Interviewer: What surface does this 90-residue minibinder cover on its target, a C-type lysozyme inhibitor domain-containing protein from Burkholderiales?

The target sequence is: MAWVGAALWASQVHAATQMVTLSCAVAYMPERSTWVREVQIDWDRKTIRAVRIDGLAPYSYSVNPQGLSTAIDNERIQLDLNQAQWSSDFRGLASGRGRCDVVAPS

The starting binder is: SQEELVKRAKDRLKQVDFLIRIVKTLLAMGNDQYDTMIKVIKDNIKALKNYLARVEDKEVKKQIRKHIKLLKKLLKEVKRARRRARRASQ

Backbone model:
């Protein structure tokens, strides 16, 4: 199911700029912890205009048709927007994997 | 702005808490990525010192100093583990 991708595309069709919030439950190995990570994405008609990870602009990001790659201080993150999947690397010492859901506005 | 700086510093402190747990777990498992652990710990000490010099909030500064001390202690622990592993391989 590509609900994350479909939801994002549908939002672009109806508005010039949309902000989508994803909540990702990420399990880290080998440390064996789970963290909820928040991803905010601003879309326009063709491109991601801004990304925030846990409320902060990342060091960098890049976009491809499947999703986005981003880096924060200690972590490089790959977000597959079509499959709503998170994978990340914490400086080669731990890896994160998880799934993301679109957060409904209250 | 100080508000943004404090927000970023607090995020770095959470990453450092996670780093400490990661390194302790790796050492307990017998993981031998000592040089990587040392580099990452040193990088985070440097980053925290930069925040300490710039943040004005007293409580945040206190937490930064606390985490620097914890990272320095962890750094010594990793270096000792590396020395033991090097001697065992000779």
């Amino acid at each position: 199911m590509a609900w994350v991708g479909a939801a994002l595309w549908a939002s672009q069709v109806h508005a010039a700029t949309q902000m989508v919030t994803l909540s990702c439950a990420v399990a880290y190995m080998p440390e064996r912890s789970t963290w909820v990570r928040e991803v905010q994405i601003d879309w326009d008609r063709k491109t991601i205009r801004a990304v925030r990870i846990d409320g902060l602009a990342p060091y960098s990001y890049s976009v491809n048709p499947q999703g986005l790659s981003t880096a924060i201080d200690n972590e490089r993150i790959q977000l597959d927007l079509n499959q709503a999947q998170w994978s990340s690397d914490f400086r080669g010492l731990a890896s994160g994997r998880g799934r993301c859901d679109v957060v409904a506005p209250s | 702005s100080q508000e943004e700086l404090v927000k970023r510093a607090k995020d770095r402190l959470k990453q450092v808490d996670f780093l400490i747990r990661i390194v302790k777990t790796l050492l307990a498992m017998g993981n031998d990525q000592y040089d990587t652990m040392i580099k990452v710990i040193k990088d985070n000490i440097k980053a925290l010192k930069n925040y300490l010099a710039r943040v004005e909030d007293k409580e945040v500064k206190k937490q930064i100093r606390k985490h620097i001390k914890l990272l320095k202690k962890l750094l010594k622990e990793v270096k000792r583990a590396r020395r033991r592993a090097r001697r065992a391989s000779q």

Designer: It covers strands and loops, including a hydrophobic patch around the target's Phe90 and Leu93 and an acidic stretch at Asp54 and Asp73. The binder's first helix makes most of the contacts, helped by the second. All structures and binding changes here are computed, not measured.

Interviewer: Take the starting binder as the template, meaning the best design so far. Does arginine in place of its Ala88 reduce affinity?

Designer: No, predicted affinity seems steady. Neither side chain, out on the third helix, makes lasting contact with the target.

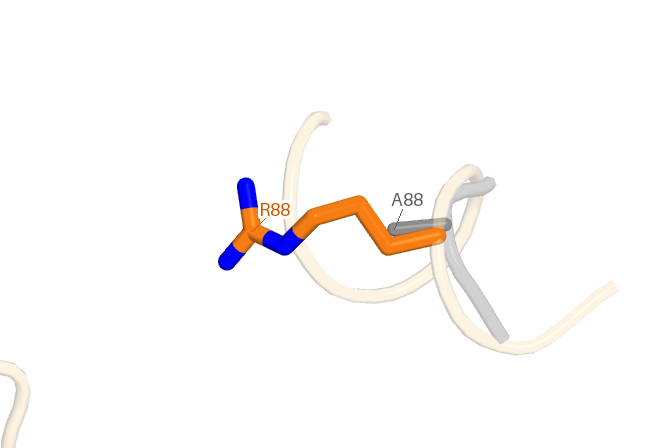
Arginine in place of Ala88, with the old side chain gray, the new one orange, and no target residue, blue in other close-ups, near enough to draw. Here and below, any dashes link polar atoms that lie close in one sampled model; only those that persist from model to model count as bonds in the text.

Interviewer: What is your verdict on arginine in place of Thr36, in the second helix?

Designer: Neutral; predicted binding is flat. Arginine keeps threonine's contact with the target's Leu93 and reaches Gly92, but the binder's Gln33 loses Leu93, perhaps an even trade.

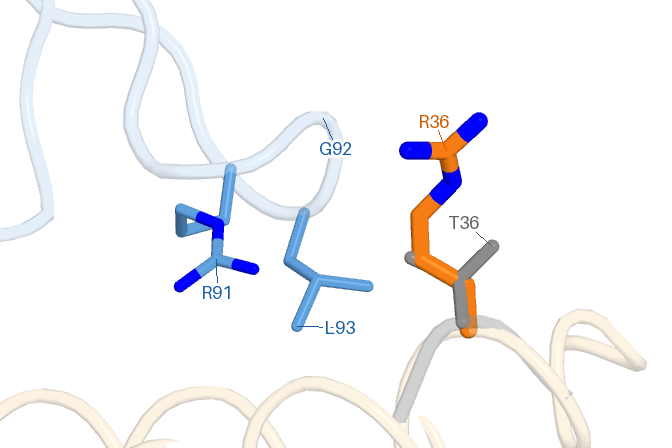
Arginine in place of Thr36, with target Arg91, Gly92 and Leu93.

Interviewer: Where does the mutant with glycine in place of Asp43 stand?

Designer: Level with the template in predicted binding. The second helix loses a salt bridge to the target's Arg91, but the binder's Lys39 also stops sitting near that like charge, which may compensate. The binder's Gln15 trades its hydrogen bond with target Asp73 for one to the Ile72 backbone, and meets Phe90.

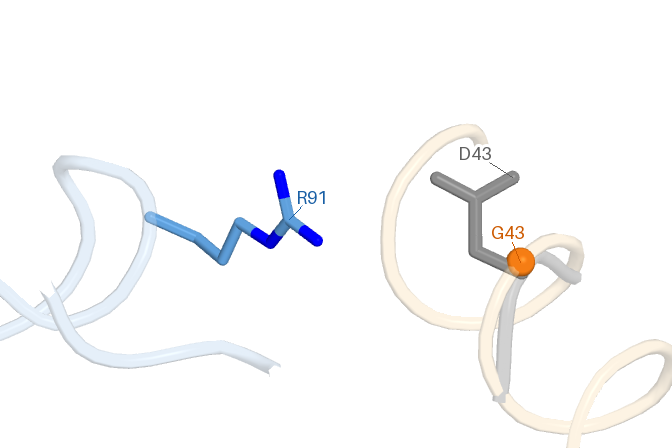
Glycine in place of Asp43, with target Arg91.

Interviewer: Does tyrosine in place of Arg8, in the first helix, loosen the hold?

Designer: No, the modelled hold is about the same. Both residues rest against the target's Leu56 and hydrogen-bond to the Ala57 backbone, so the charge seems dispensable.

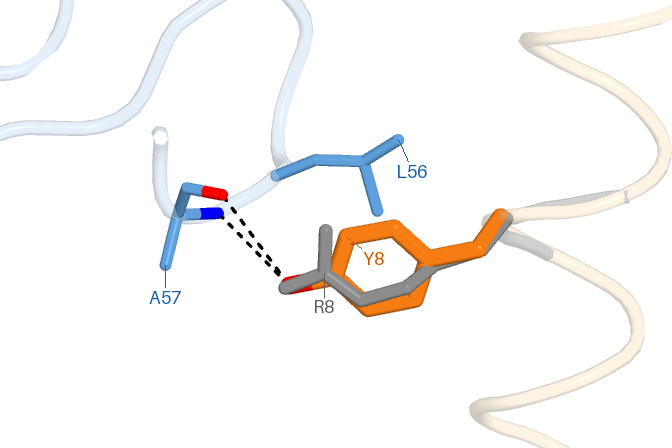
Tyrosine in place of Arg8, with target Leu56 and Ala57.

Interviewer: Should I prioritize phenylalanine in place of Leu26, late in that helix?

Designer: No, predicted binding falls sharply. The ring touches the target's Pro30 and Leu93, as leucine does, but the binder's Ile22 loses target Ala94, and Gln15 loses hydrogen bonds to Asp73 and the Asn74 backbone. The extra bulk may push the helix out of position.

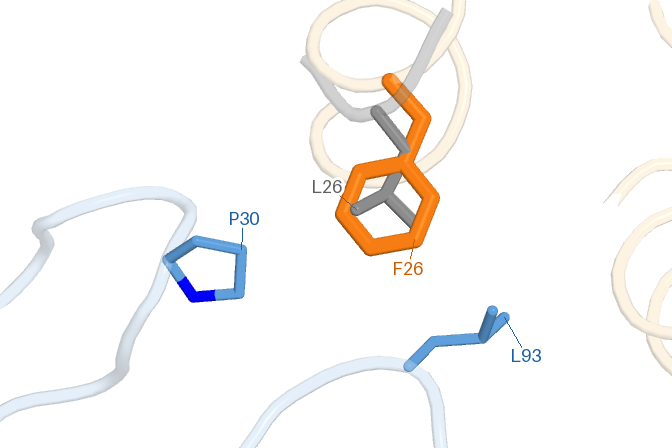
Phenylalanine in place of Leu26, with target Pro30 and Leu93.

Interviewer: Does phenylalanine in place of Leu19, midway along the helix, reduce affinity?

Designer: Yes, predicted affinity drops steeply. Leucine lies against the target's Phe90, and the ring keeps that contact while adding Leu93. The contacts don't explain the drop, though a rigid ring may fit poorly here.

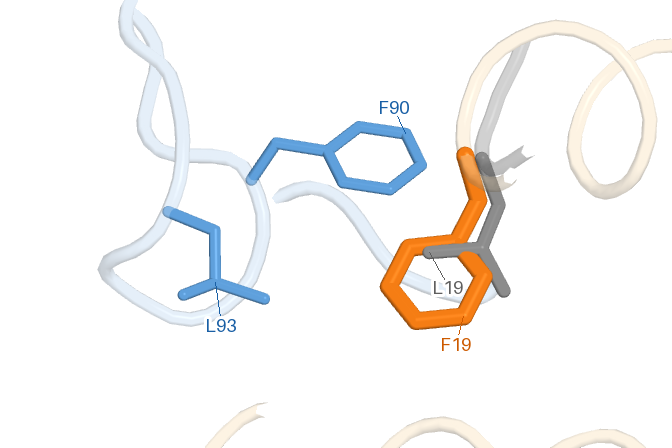
Phenylalanine in place of Leu19, with target Phe90 and Leu93.

Interviewer: Your verdict on methionine in place of Gln33, in the binder's loop?

Designer: Neutral; computed binding hardly moves. Glutamine hydrogen-bonds to the target's Gly92 backbone and leans on Leu93, while methionine only grazes them. Those contacts appear to be expendable.

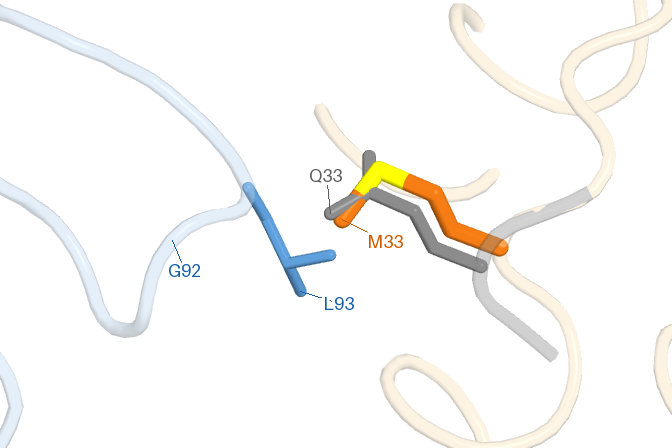
Methionine in place of Gln33, with target Gly92 and Leu93.

Interviewer: Where does phenylalanine in place of Arg12, in the first helix, stand?

Designer: Ahead in predicted binding, so this mutant becomes the template. The salt bridge to the target's Asp73 goes, but the ring still lies against that residue. An exposed salt bridge often earns little because water competes for both charges, and a ring may cover the surface better. The binder's Gln15 also shifts from Asp73 to the Ile72 backbone and Phe90, but it does that in the Gly43 mutant without benefit.

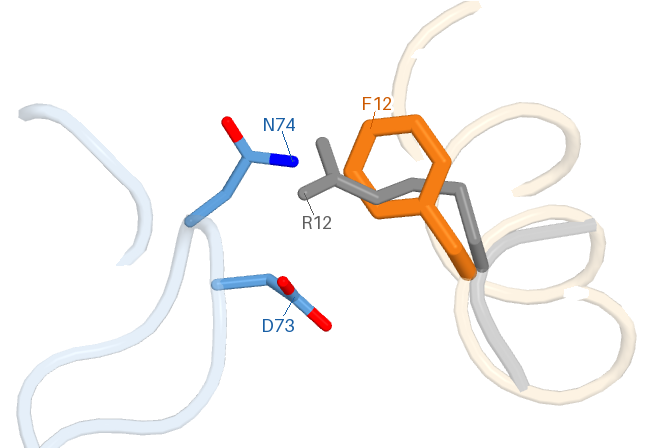
Phenylalanine in place of Arg12, with target Asp73 and Asn74.

Interviewer: With Phe12 kept, does glycine in place of Leu19 loosen the hold?

Designer: Yes, the predicted hold is greatly reduced. Glycine hardly reaches the target's Phe90, and the binder's Gln15 loses both Phe90 and the Ile72 backbone. Removing the side chain probably leaves a gap, and glycine also tends to destabilize helices.

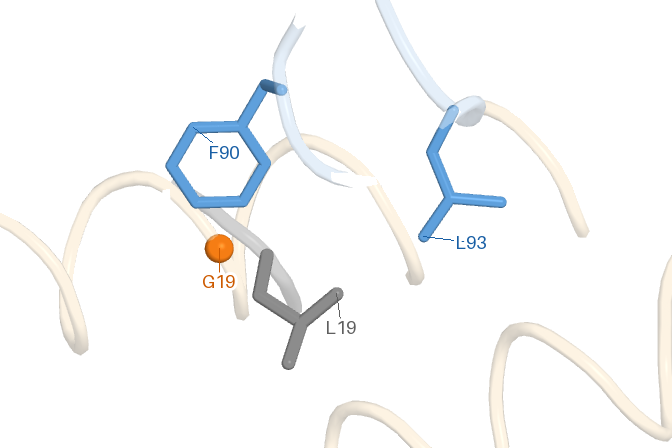
Glycine in place of Leu19, with target Phe90 and Leu93.

Interviewer: Should I prioritize methionine in place of Leu26?

Designer: No, predicted binding falls. Methionine keeps the target's Leu93 but loses Pro30. A longer, more flexible chain may sit less snugly than branched leucine.

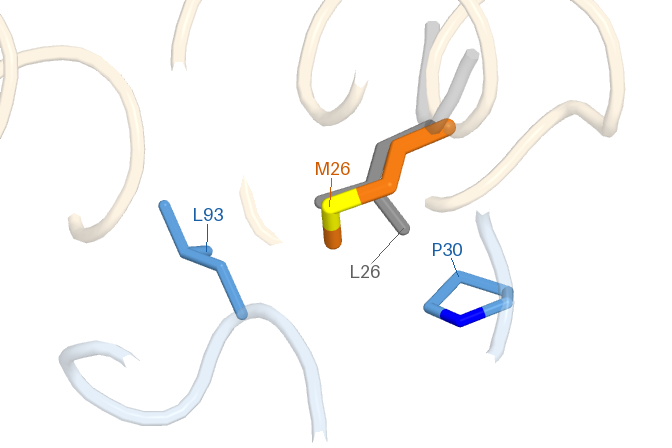
Methionine in place of Leu26, with target Pro30 and Leu93.

Interviewer: Does proline in place of Lys39, in the second helix, reduce affinity?

Designer: No, modelled affinity seems steady. Lysine sits near the target's similarly charged Arg91, and proline makes no lasting contact. Any relief from repulsion may be offset by proline's strain on the helix.

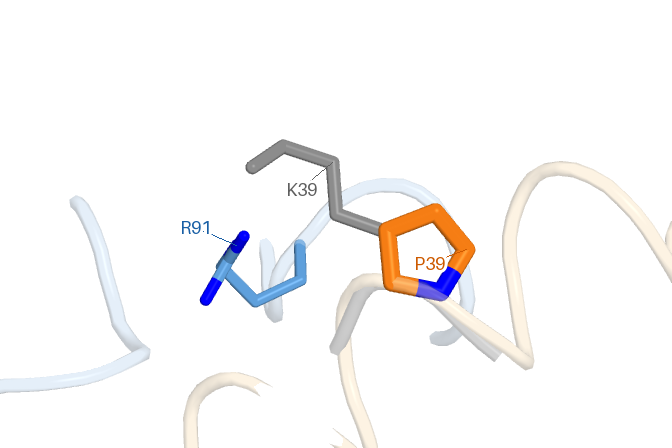
Proline in place of Lys39, with target Arg91.

Interviewer: What is your verdict on valine in place of Glu4, early in the first helix?

Designer: Unfavourable; predicted binding goes down. Glutamate only brushes the target's Leu56, and valine has no stable contact, so the interface explains little. Valine's weaker preference for helices may contribute.

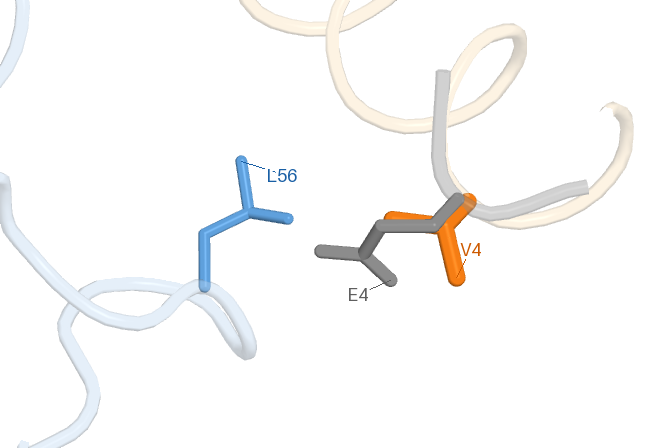
Valine in place of Glu4, with target Leu56.

Interviewer: Where does phenylalanine in place of Leu19 stand on the Phe12 template?

Designer: Far behind in predicted binding. The ring still meets the target's Phe90, but the binder's Gln15 loses that residue, along with hydrogen bonds to Asn74 and the Ile72 backbone. With glycine failing too, the position seems to need leucine's size and shape.

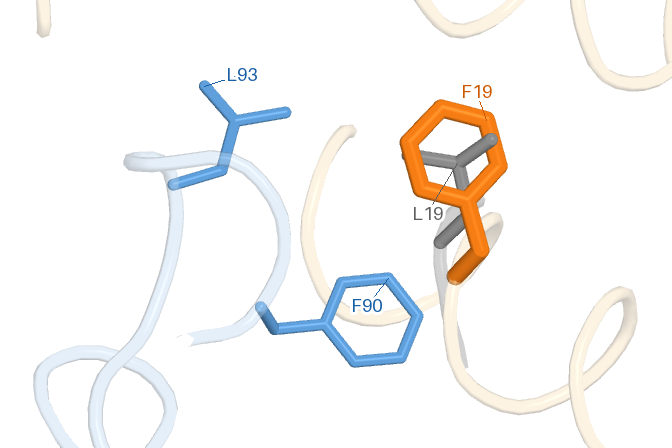
Phenylalanine in place of Leu19, with target Phe90 and Leu93.

Interviewer: Does histidine in place of Asp11, in the first helix, loosen the hold?

Designer: No, the predicted hold becomes firmer, and this swap joins Phe12 in the template. Aspartate puts a negative charge near the target's Asp54 and Asp73. Histidine removes it, hydrogen-bonds to Asp54 and keeps the contact with Leu56, while the binder's Gln15 settles against Asn74. Replacing repulsion with a hydrogen bond is the likely reason.

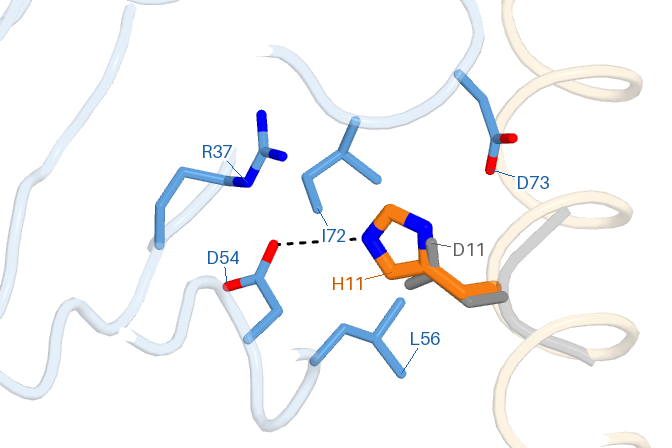
Histidine in place of Asp11, with target Arg37, Asp54, Leu56, Ile72 and Asp73.

Interviewer: On this template, should I prioritize arginine in place of Thr36?

Designer: There is no particular reason to; predicted binding is essentially unchanged. Again arginine adds the target's Gly92 while the binder's Gln33 gives up Leu93.

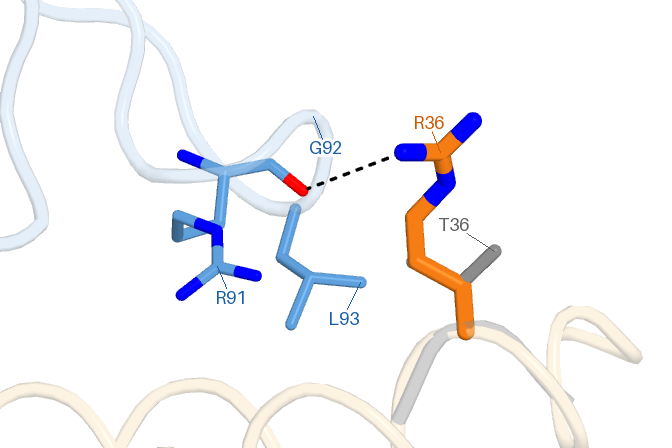
Arginine in place of Thr36, with target Arg91, Gly92 and Leu93.

Interviewer: Does valine in place of Leu26 reduce affinity?

Designer: No, computed affinity seems steady. Valine only skims the target's Pro30 and Leu93, but the binder's Thr25 picks up Pro30, perhaps making up the difference. This position seems to accept a smaller side chain more readily than a longer or bulkier one.

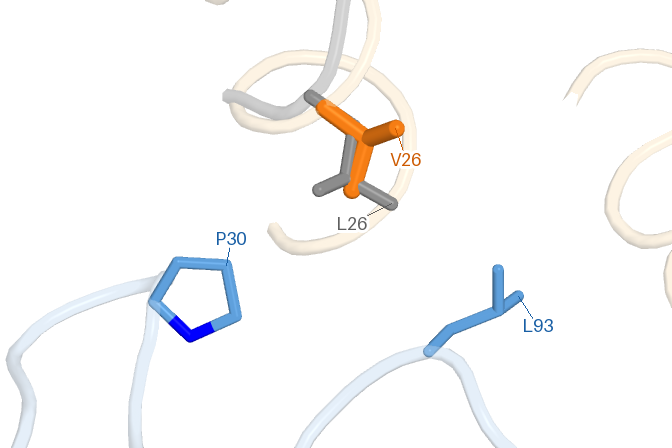
Valine in place of Leu26, with target Pro30 and Leu93.

Interviewer: And your verdict on leucine in place of Asp43?

Designer: Neutral; predicted binding is flat. Leucine makes only glancing contact with the target's Arg91. As with glycine, the salt bridge disappears together with the nearby repulsion from the binder's Lys39, so the two may cancel.

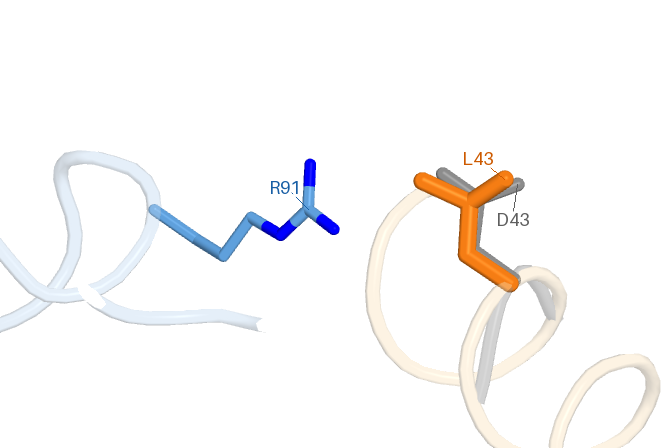
Leucine in place of Asp43, with target Arg91.

Interviewer: Which design comes out best overall?

Designer: The one with histidine in place of Asp11 and phenylalanine in place of Arg12. It is predicted to bind better than the start, with a confidently modelled interface.

Its sequence is: SQEELVKRAKHFLKQVDFLIRIVKTLLAMGNDQYDTMIKVIKDNIKALKNYLARVEDKEVKKQIRKHIKLLKKLLKEVKRARRRARRASQ

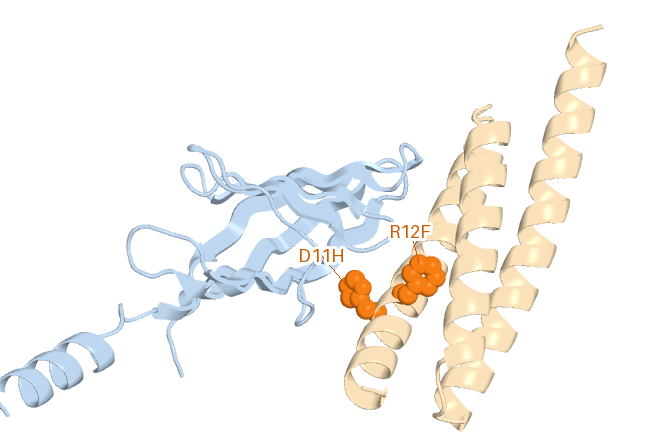
The final complex, with the target pale blue, the binder pale orange, and the swapped side chains His11 and Phe12 as orange spheres.

Interviewer: So what does this target want from a binder?

Designer: The predictions favor a helix with well-fitted hydrophobic side chains over the target's Pro30, Phe90 and Leu93. On the binder, that means leucine at 19 and leucine or valine at 26. Phe18 and Ile22 share that patch, and Gln15 hydrogen-bonds to target Ile72 and Asn74, though no swap tests those binder positions.

By the target's aspartates, the predictions favor a hydrogen-bonding histidine over a negative charge at binder position 11, and an aromatic ring over arginine at 12. Positions 8, 33, 36, 39, 43 and 88 tolerate the swaps tried, without gain. The predictions argue against phenylalanine at 19 or 26, glycine at 19, methionine at 26 and valine at 4.